The target is a nucleotidyltransferase from a bacterium of the Terrabacteria group. Its binding site combines the face of a helix, a neighbouring strand and the loop that joins them.

Target sequence: MEEKQLRQILRALREELNTALGEECVENIILYGSRARGDARDDSDIDVLIVLRNNFKYGAMLKKTSRVVAKLSLENDVVISRAFATRQQYEQSKIPFLMNVRREGIAV

The binder is a nanobody of 115 residues, starting from this sequence: EVQLVESGGGLVQAGESLRLSCAASGSTSGINIMGWYRQPPGKQREGVAAITESGETVYAESVKGRFAISKANAKNTVYLQMNSLRPEDTAVYYCKVYKGRVGYWGQGTQVTVSS

Modelled complex:
């Protein structure tokens, strides 16, 4: 996958999430995993952390974003994998997953 | 962990139908998207269809009107009904499920459509 195509997919994801969740809901989108490290294969997942401004219920957020994720994944022949955190969780949590995302992630 | 087993692939003639099944087992609570991808010979893997937990469906343009995705929640099974098959539908078909932030893939089932 070309880096230009990846940026286009991530831009579309931000736009559609803003529409689905509201403009003031998404604080940031962080690319992580192999595509952020630069060691991805063409068929690697696109791993994103969606950083939210407000508290949320994880199951509800999975529901609210499932159509956007399914649509963009199919339209672009990719697999988008998503996770959620508040801004405070992203910045301060000591959970290993979020520590790794802070270390290797790239803000979109 | 989730294990996925695809079935229903095979050799058919153009215009015929096939129905693929993908049964999920193991820790299946929390699956929120189930779907199908395919890899044609010598080409990159491409998306085919997906269904959300609430039953919303999404299709690749090339299969709209010919393929139908459905699920049986009691069996943790997703189906792909493939009608009016064409030689270009020839591919290995892979089941994909999302559980939270983790995706699981099946091993694939071969579909071959001869003219």
């Amino acid at each position: 996958m070309e880096e230009k195509q990846l940026r286009q997919i991530l831009r579309a994801l931000r736009e559609e999430l803003n529409t689905a969740l509201g403009e003031e809901c998404v604080e940031n989108i962080i690319l992580y995993g192999s595509r952020a490290r630069g060691d991805a294969r063409d068929d690697s997942d696109i791993d994103v952390l969606i950083v939210l401004r407000n508290n949320f219920k994880y199951g509800a957020m999975l529901k609210k974003t499932s159509r956007v994720v399914a649509k963009l994944s199919l339209e672009n022949d990719v697999v988008i994998s998503r996770a959620f955190a508040t801004r405070q969780q992203y910045e301060q949590s000591k959970i290993p997953f979020l520590m790794n995302v802070r270390r290797e992630g790239i803000a979109v | 962990e989730v294990q996925l087993v695809e079935s229903g692939g095979g050799l058919v003639q153009a215009g015929e139908s096939l129905r693929l099944s993908c049964a999920a087992s193991g820790s299946t609570s929390g699956i929120n998207i189930m779907g199908w991808y395919r890899q044609p010979p010598g080409k990159q893997r491409e998306g085919v269809a997906a269904i959300t937990e609430s039953g919303e469906t999404v299709y690749a343009e090339s299969v709209k009107g010919r393929f139908a995705i459905s699920k049986a929640n009691a069996k943790n099974t997703v189906y792909l009904q493939m009608n009016s098959l064409r030689p270009e539908d020839t591919a290995v078909y892979y089941c994909k499920v999302y559980k939270g932030r983790v995706g699981y893939w099946g091993q694939g089932t071969q579909v071959t459509v001869s003219s």

Residues are numbered sequentially along each chain, not by an antibody scheme. All structures and binding outcomes described here are computed predictions, not measurements.

In the starting design, the binder's CDR1 and CDR2 loops lie against the target helix from Ser66 to Leu74. CDR3 meets the target strand from Val79 to Ala83, and framework residues gather around the target's Asp77, Val78 and Val79. Each new design makes one substitution in the best design so far and is compared with it.

Q: In the computational model, does R101Y tighten or loosen the complex with the target?

A: It loosens the complex. Arg101 in CDR3 rests against the target's Ala83 and Phe97, and with tyrosine there the binder cannot be placed reliably. A rigid ring may fit this spot less well than a flexible, charged chain. Arginine stays.

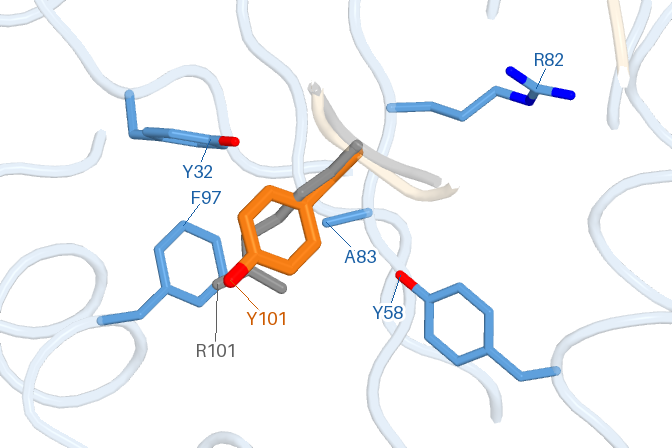
R101Y near the target's Ala83 and Phe97, with the old side chain in gray, the new one in orange and target residues in blue. These views use one predicted model apiece and draw its polar contacts as dashes; some don't hold up in repeat predictions, and the text doesn't count them.

Q: Does E53W do anything to predicted binding at all?

A: Yes, it weakens it. Glu53 in CDR2 only grazes the target's Lys63, and the tryptophan design has no dependable pose. Added bulk, or the loss of a negative charge near that lysine, could be responsible.

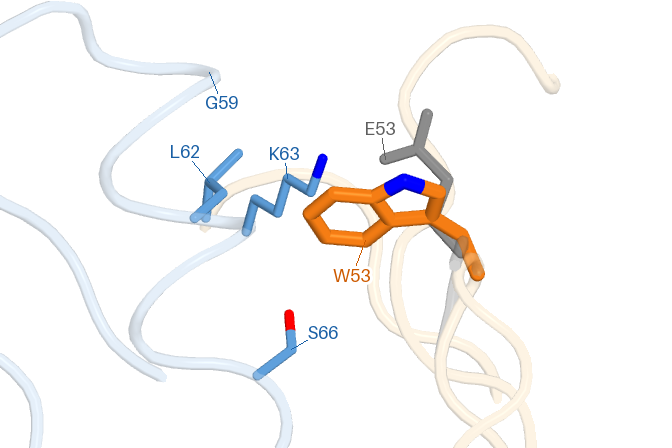
E53W beside the target's Leu62, Lys63 and Ser66.

Q: Is the Y98K design predicted to be a stronger binder?

A: No, a far weaker one. Tyr98 in CDR3 lies against the target's Val79 and hydrogen-bonds to the backbone of Ile80. Lysine leaves the docking uncertain, probably because a slim, charged chain cannot replace a ring on this nonpolar surface.

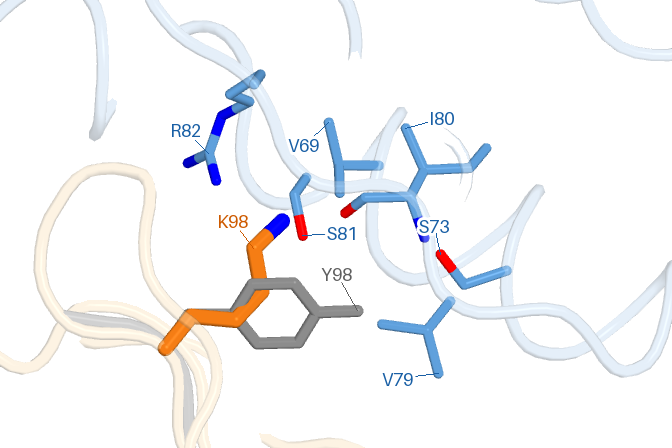
Y98K laid onto the earlier pose, with the target's Val79 and Ile80.

Q: Does E56R raise binding in the model?

A: It doesn't; it lowers it sharply. Glu56 in CDR2 sits against the target's Arg67. The substitution would put two positive charges side by side, a likely reason why no convincing complex emerges.

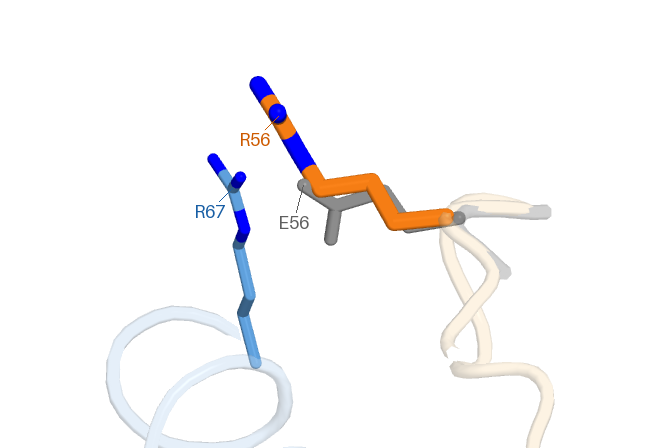
E56R next to the target's Arg67.

Q: Which better describes the A50D prediction: a stronger binder than the best design so far, or a weaker one?

A: A much weaker one. Ala50 in CDR2 touches the target's Leu74, and aspartate yields no trustworthy pose. Burying a charge against leucine means giving up water without gaining a polar partner, which plausibly explains the loss.

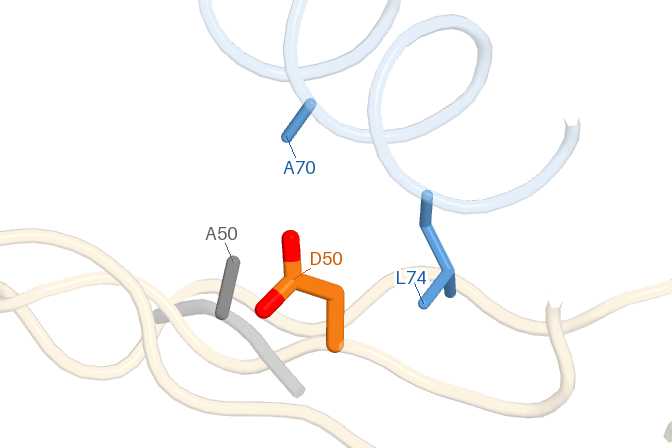
A50D with the target's Ala70 and Leu74.

Q: Does I33L tighten or loosen the modelled complex?

A: It loosens it. Ile33 in CDR1 nestles against Ser66, Val69 and Ala70 on the target helix. Leucine has the same size but branches differently, and its design docks uncertainly, suggesting that shape matters here as well as hydrophobicity.

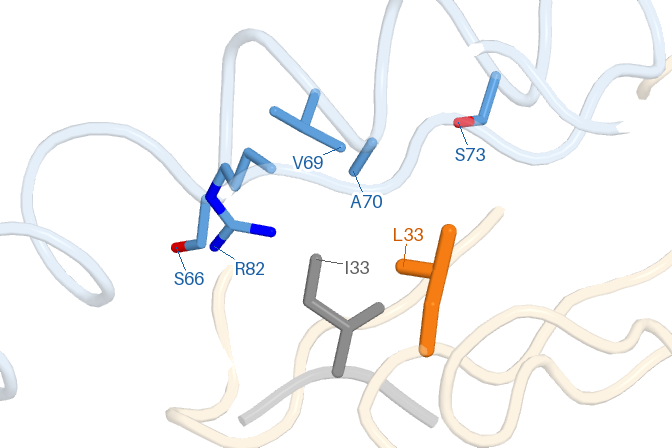
I33L among the target's Ser66, Val69 and Ala70.

Q: Does I33K have any effect on computed binding?

A: Yes, it weakens it greatly. The model finds no reliable arrangement once the binder's Ile33 becomes lysine. The target's Val69 and Ala70 presumably offer a poor home for a long, charged side chain.

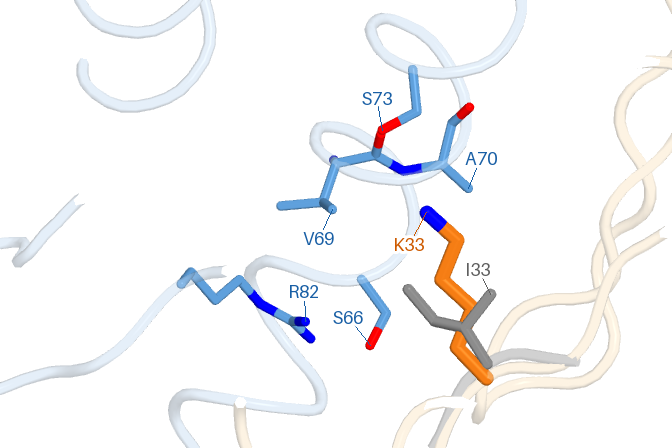
I33K laid onto the earlier pose, near the target's Val69 and Ala70.

Q: Is the N32K design expected to bind more strongly?

A: No, far more weakly. Asn32 in CDR1 hydrogen-bonds to the target's Arg82. Lysine cannot accept that bond and may repel the arginine, though the pose is too uncertain to show this. The starting design remains the best so far.

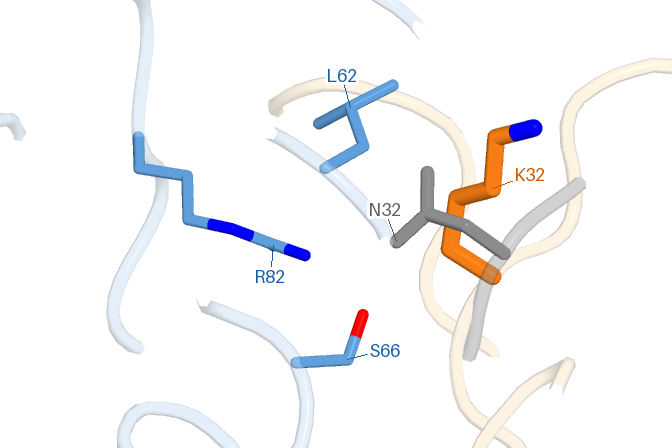
N32K near the target's Leu62, Ser66 and Arg82.

Q: Does G100D raise predicted binding?

A: It does, and G100D is carried forward. Both glycine and aspartate at this CDR3 position only brush the target's Leu62 and Arg82, so the contacts do not explain the gain. Attraction to Arg82 or a less flexible loop might contribute.

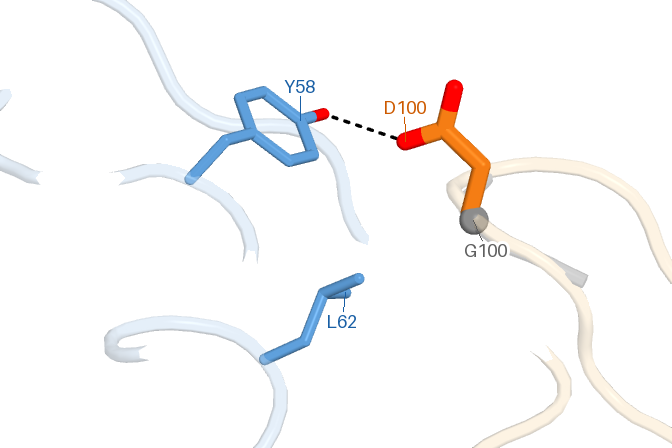
G100D with the target's Tyr58 and Leu62.

Q: Is Y98G modelled as a stronger binder than the best design so far, or a weaker one?

A: A far weaker one. Without the ring, binder position 98 loses its hold on the target's Val79 and makes no lasting contact. The framework's Tyr37 also leaves the target's Leu74, so the ring may help seat other parts of the interface.

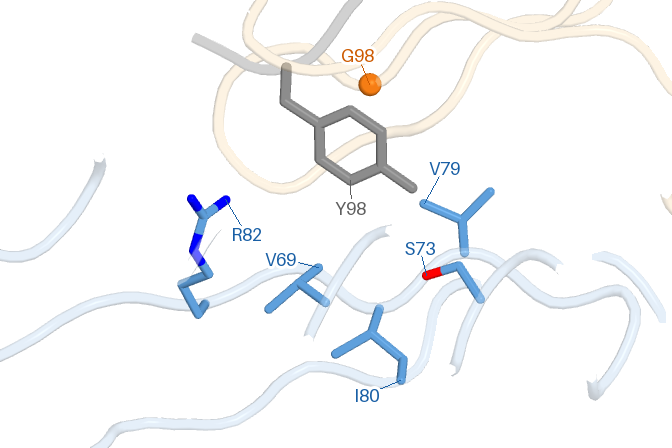
Y98G near the target's Val69, Val79 and Ile80.

Q: In the model, does G103M tighten or loosen the complex?

A: It loosens it greatly. Gly103 in CDR3 has no stable contact, whereas methionine reaches the target's Asp43 and Val79. The binder moves, gaining contacts that include a salt bridge from its Arg45 to the target's Asp77. But its Asn32 loses the target's Arg82, and its Ile33 slips off Ser66 and Val69. The new contacts apparently cannot repay the loss of the CDR1 grip.

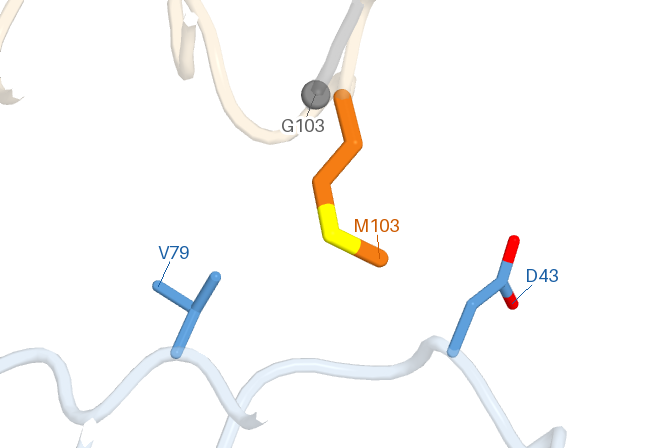
G103M with the target's Asp43 and Val79, the old binder laid onto the new pose.

Q: Does E56D change predicted binding at all?

A: Not really, it's neutral. Aspartate meets the target's Arg67 as glutamate does, and a new hydrogen bond from the binder's Arg45 to the backbone of the target's Asp43 brings no clear benefit. Taken with E56R, this suggests that charge matters more than length here. Glu56 is kept.

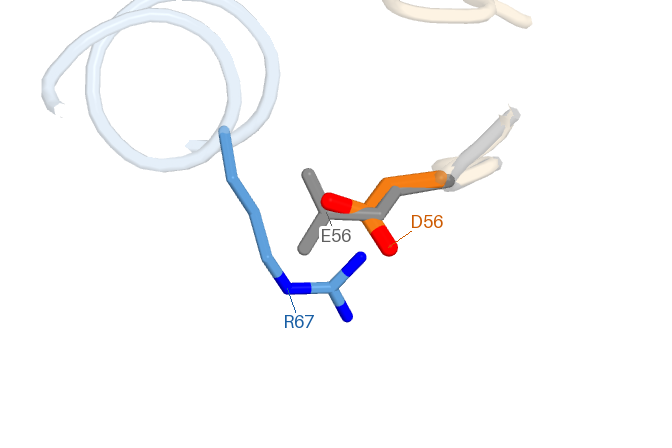
E56D next to the target's Arg67.

Q: Is the Y98W design a stronger binder in the model?

A: Yes, far stronger, and G100D+Y98W becomes the best design so far. Tryptophan keeps the contact with the target's Val79 and hydrogen-bonds to the Ile80 backbone, as tyrosine does in the starting design but not after G100D. The binder's Tyr37 also settles against the target's Val78, and its Glu46 against Asp77. Given the lysine and glycine results, this spot seems to favor a broad aromatic ring that can donate a hydrogen bond.

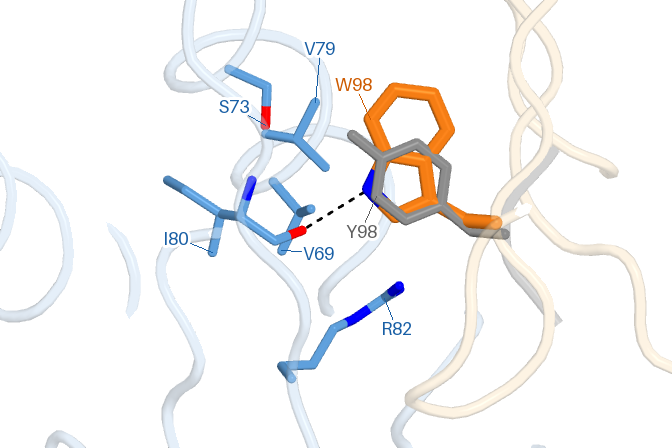
Y98W with the target's Val69, Val79 and Ile80.

Q: Does T52S raise computed binding?

A: It doesn't; it lowers it steeply. Serine, like threonine at this CDR2 position, touches the target's Ser66, yet the binder shifts. Its Asn32 loses the target's Arg82, its Ile33 leaves Ser66, and its Tyr37 trades a hydrogen bond to the target backbone at Val78 for bonds at Ser73 and Leu74. Threonine's methyl group may help hold the original alignment.

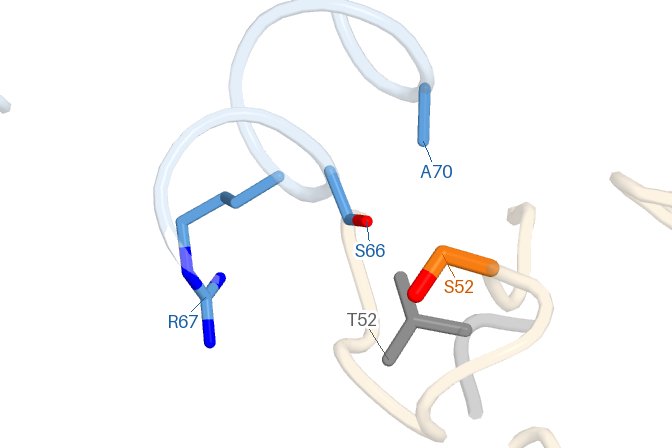
T52S beside the target's Ser66, Arg67 and Ala70.

Q: Which better describes the D100S prediction: stronger than the best design so far, or weaker?

A: Much weaker. With Trp98 present, the binder's Asp100 leans on the target's Tyr58 and hydrogen-bonds to it. Serine merely skims the target's Val79 and Ser81, and the binder slides much as it does with T52S. Serine probably lacks the reach and charge to hold Tyr58, so aspartate stays.

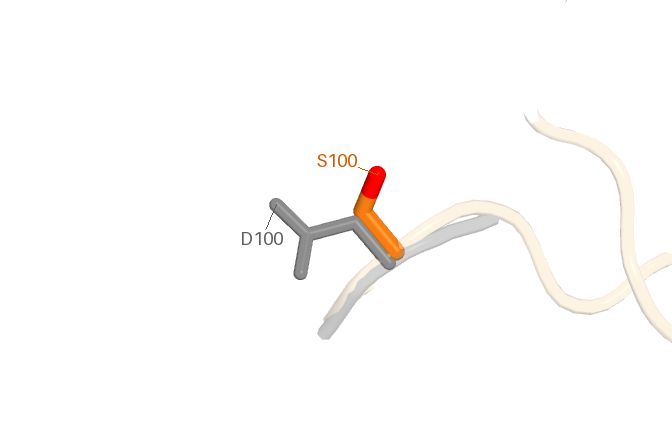
D100S, with the old binder laid onto the new pose and no target residue close enough to draw.

Q: Does I33E tighten or loosen the predicted complex?

A: It loosens it severely, leaving no credible pose. The binder's Ile33 covers the target's Ser66, Val69 and Ala70. Since lysine also fares badly, this patch seems to reject charge of either sign.

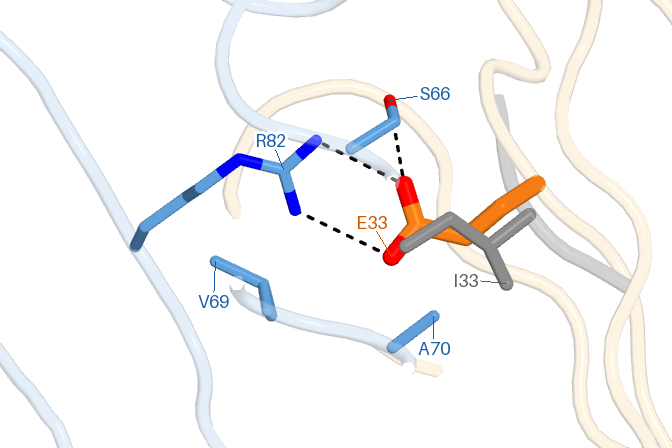
I33E near the target's Ser66, Val69 and Ala70.

Q: Does I33T do anything to modelled binding?

A: Yes, it weakens it greatly. Of isoleucine's contacts on the target helix, only a faint touch on Ala70 survives. The binder shifts and loses its hydrogen bonds to the target's Arg82 and Val78 backbone. Threonine branches like isoleucine but is probably too small and polar.

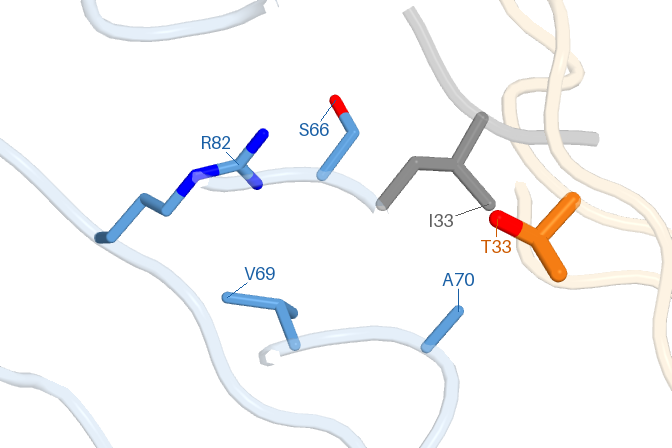
I33T with the target's Ser66, Val69, Ala70 and Arg82.

Q: Is the I33D design predicted to be a stronger binder?

A: No, a far weaker one, with no settled placement. Aspartate is both short and charged, so it likely cannot replace isoleucine's nonpolar fit against the target's Val69 and Ala70. Isoleucine stays.

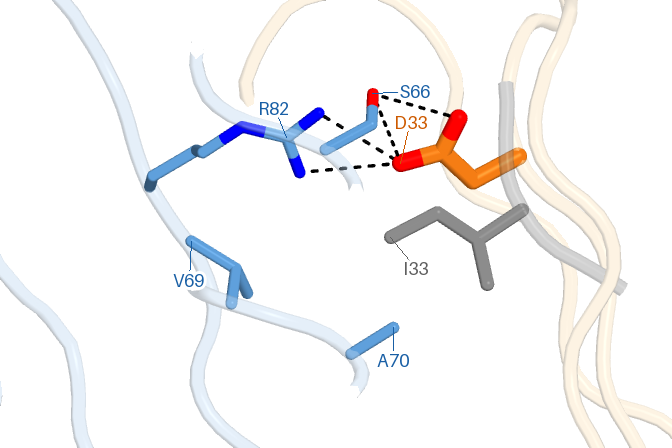
I33D beside the target's Ser66, Val69 and Ala70.

The best design overall is G100D+Y98W, which has a confidently modelled interface and is predicted to bind far better than the start.

Final sequence: EVQLVESGGGLVQAGESLRLSCAASGSTSGINIMGWYRQPPGKQREGVAAITESGETVYAESVKGRFAISKANAKNTVYLQMNSLRPEDTAVYYCKVWKDRVGYWGQGTQVTVSS

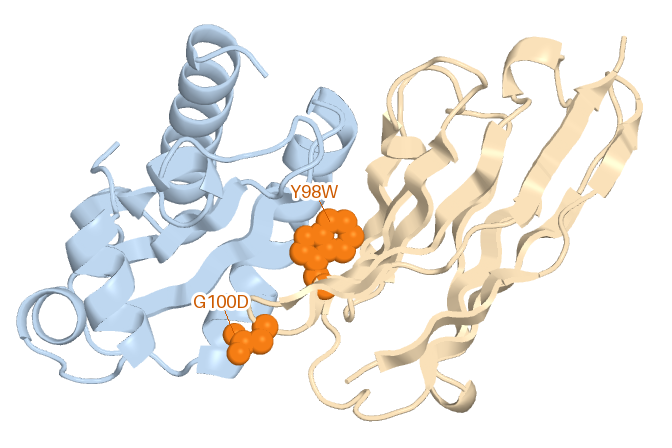
The whole final complex, with the target in pale blue, the binder in pale orange and the G100D+Y98W side chains as orange spheres.

On the target strand, the predictions favor a large aromatic residue at binder position 98, with tryptophan the best of those tried, covering Val79 and bonding to the Ile80 backbone. Nearby they favor aspartate at 100 for the target's Tyr58, and arginine over tyrosine at 101 for its Ala83 and Phe97. The binder's Tyr37, Glu46, Gly47, Lys96 and Trp105 surround the target's Asp77 to Val79, though no substitution tests them.

Along the target helix, the predictions favor closely fitting binder side chains: isoleucine at 33, alanine at 50 and threonine at 52. They also favor an acidic residue at 56 opposite the target's Arg67, and asparagine at 32 to accept a hydrogen bond from its Arg82.

They disfavor charges against the nonpolar patches, positive residues facing those arginines, and the bulky replacements tried at binder positions 53 and 103. Even conservative changes at 33 and 52 cost predicted binding, and in these designs new contacts never make up for a shift that pulls CDR1 from its place.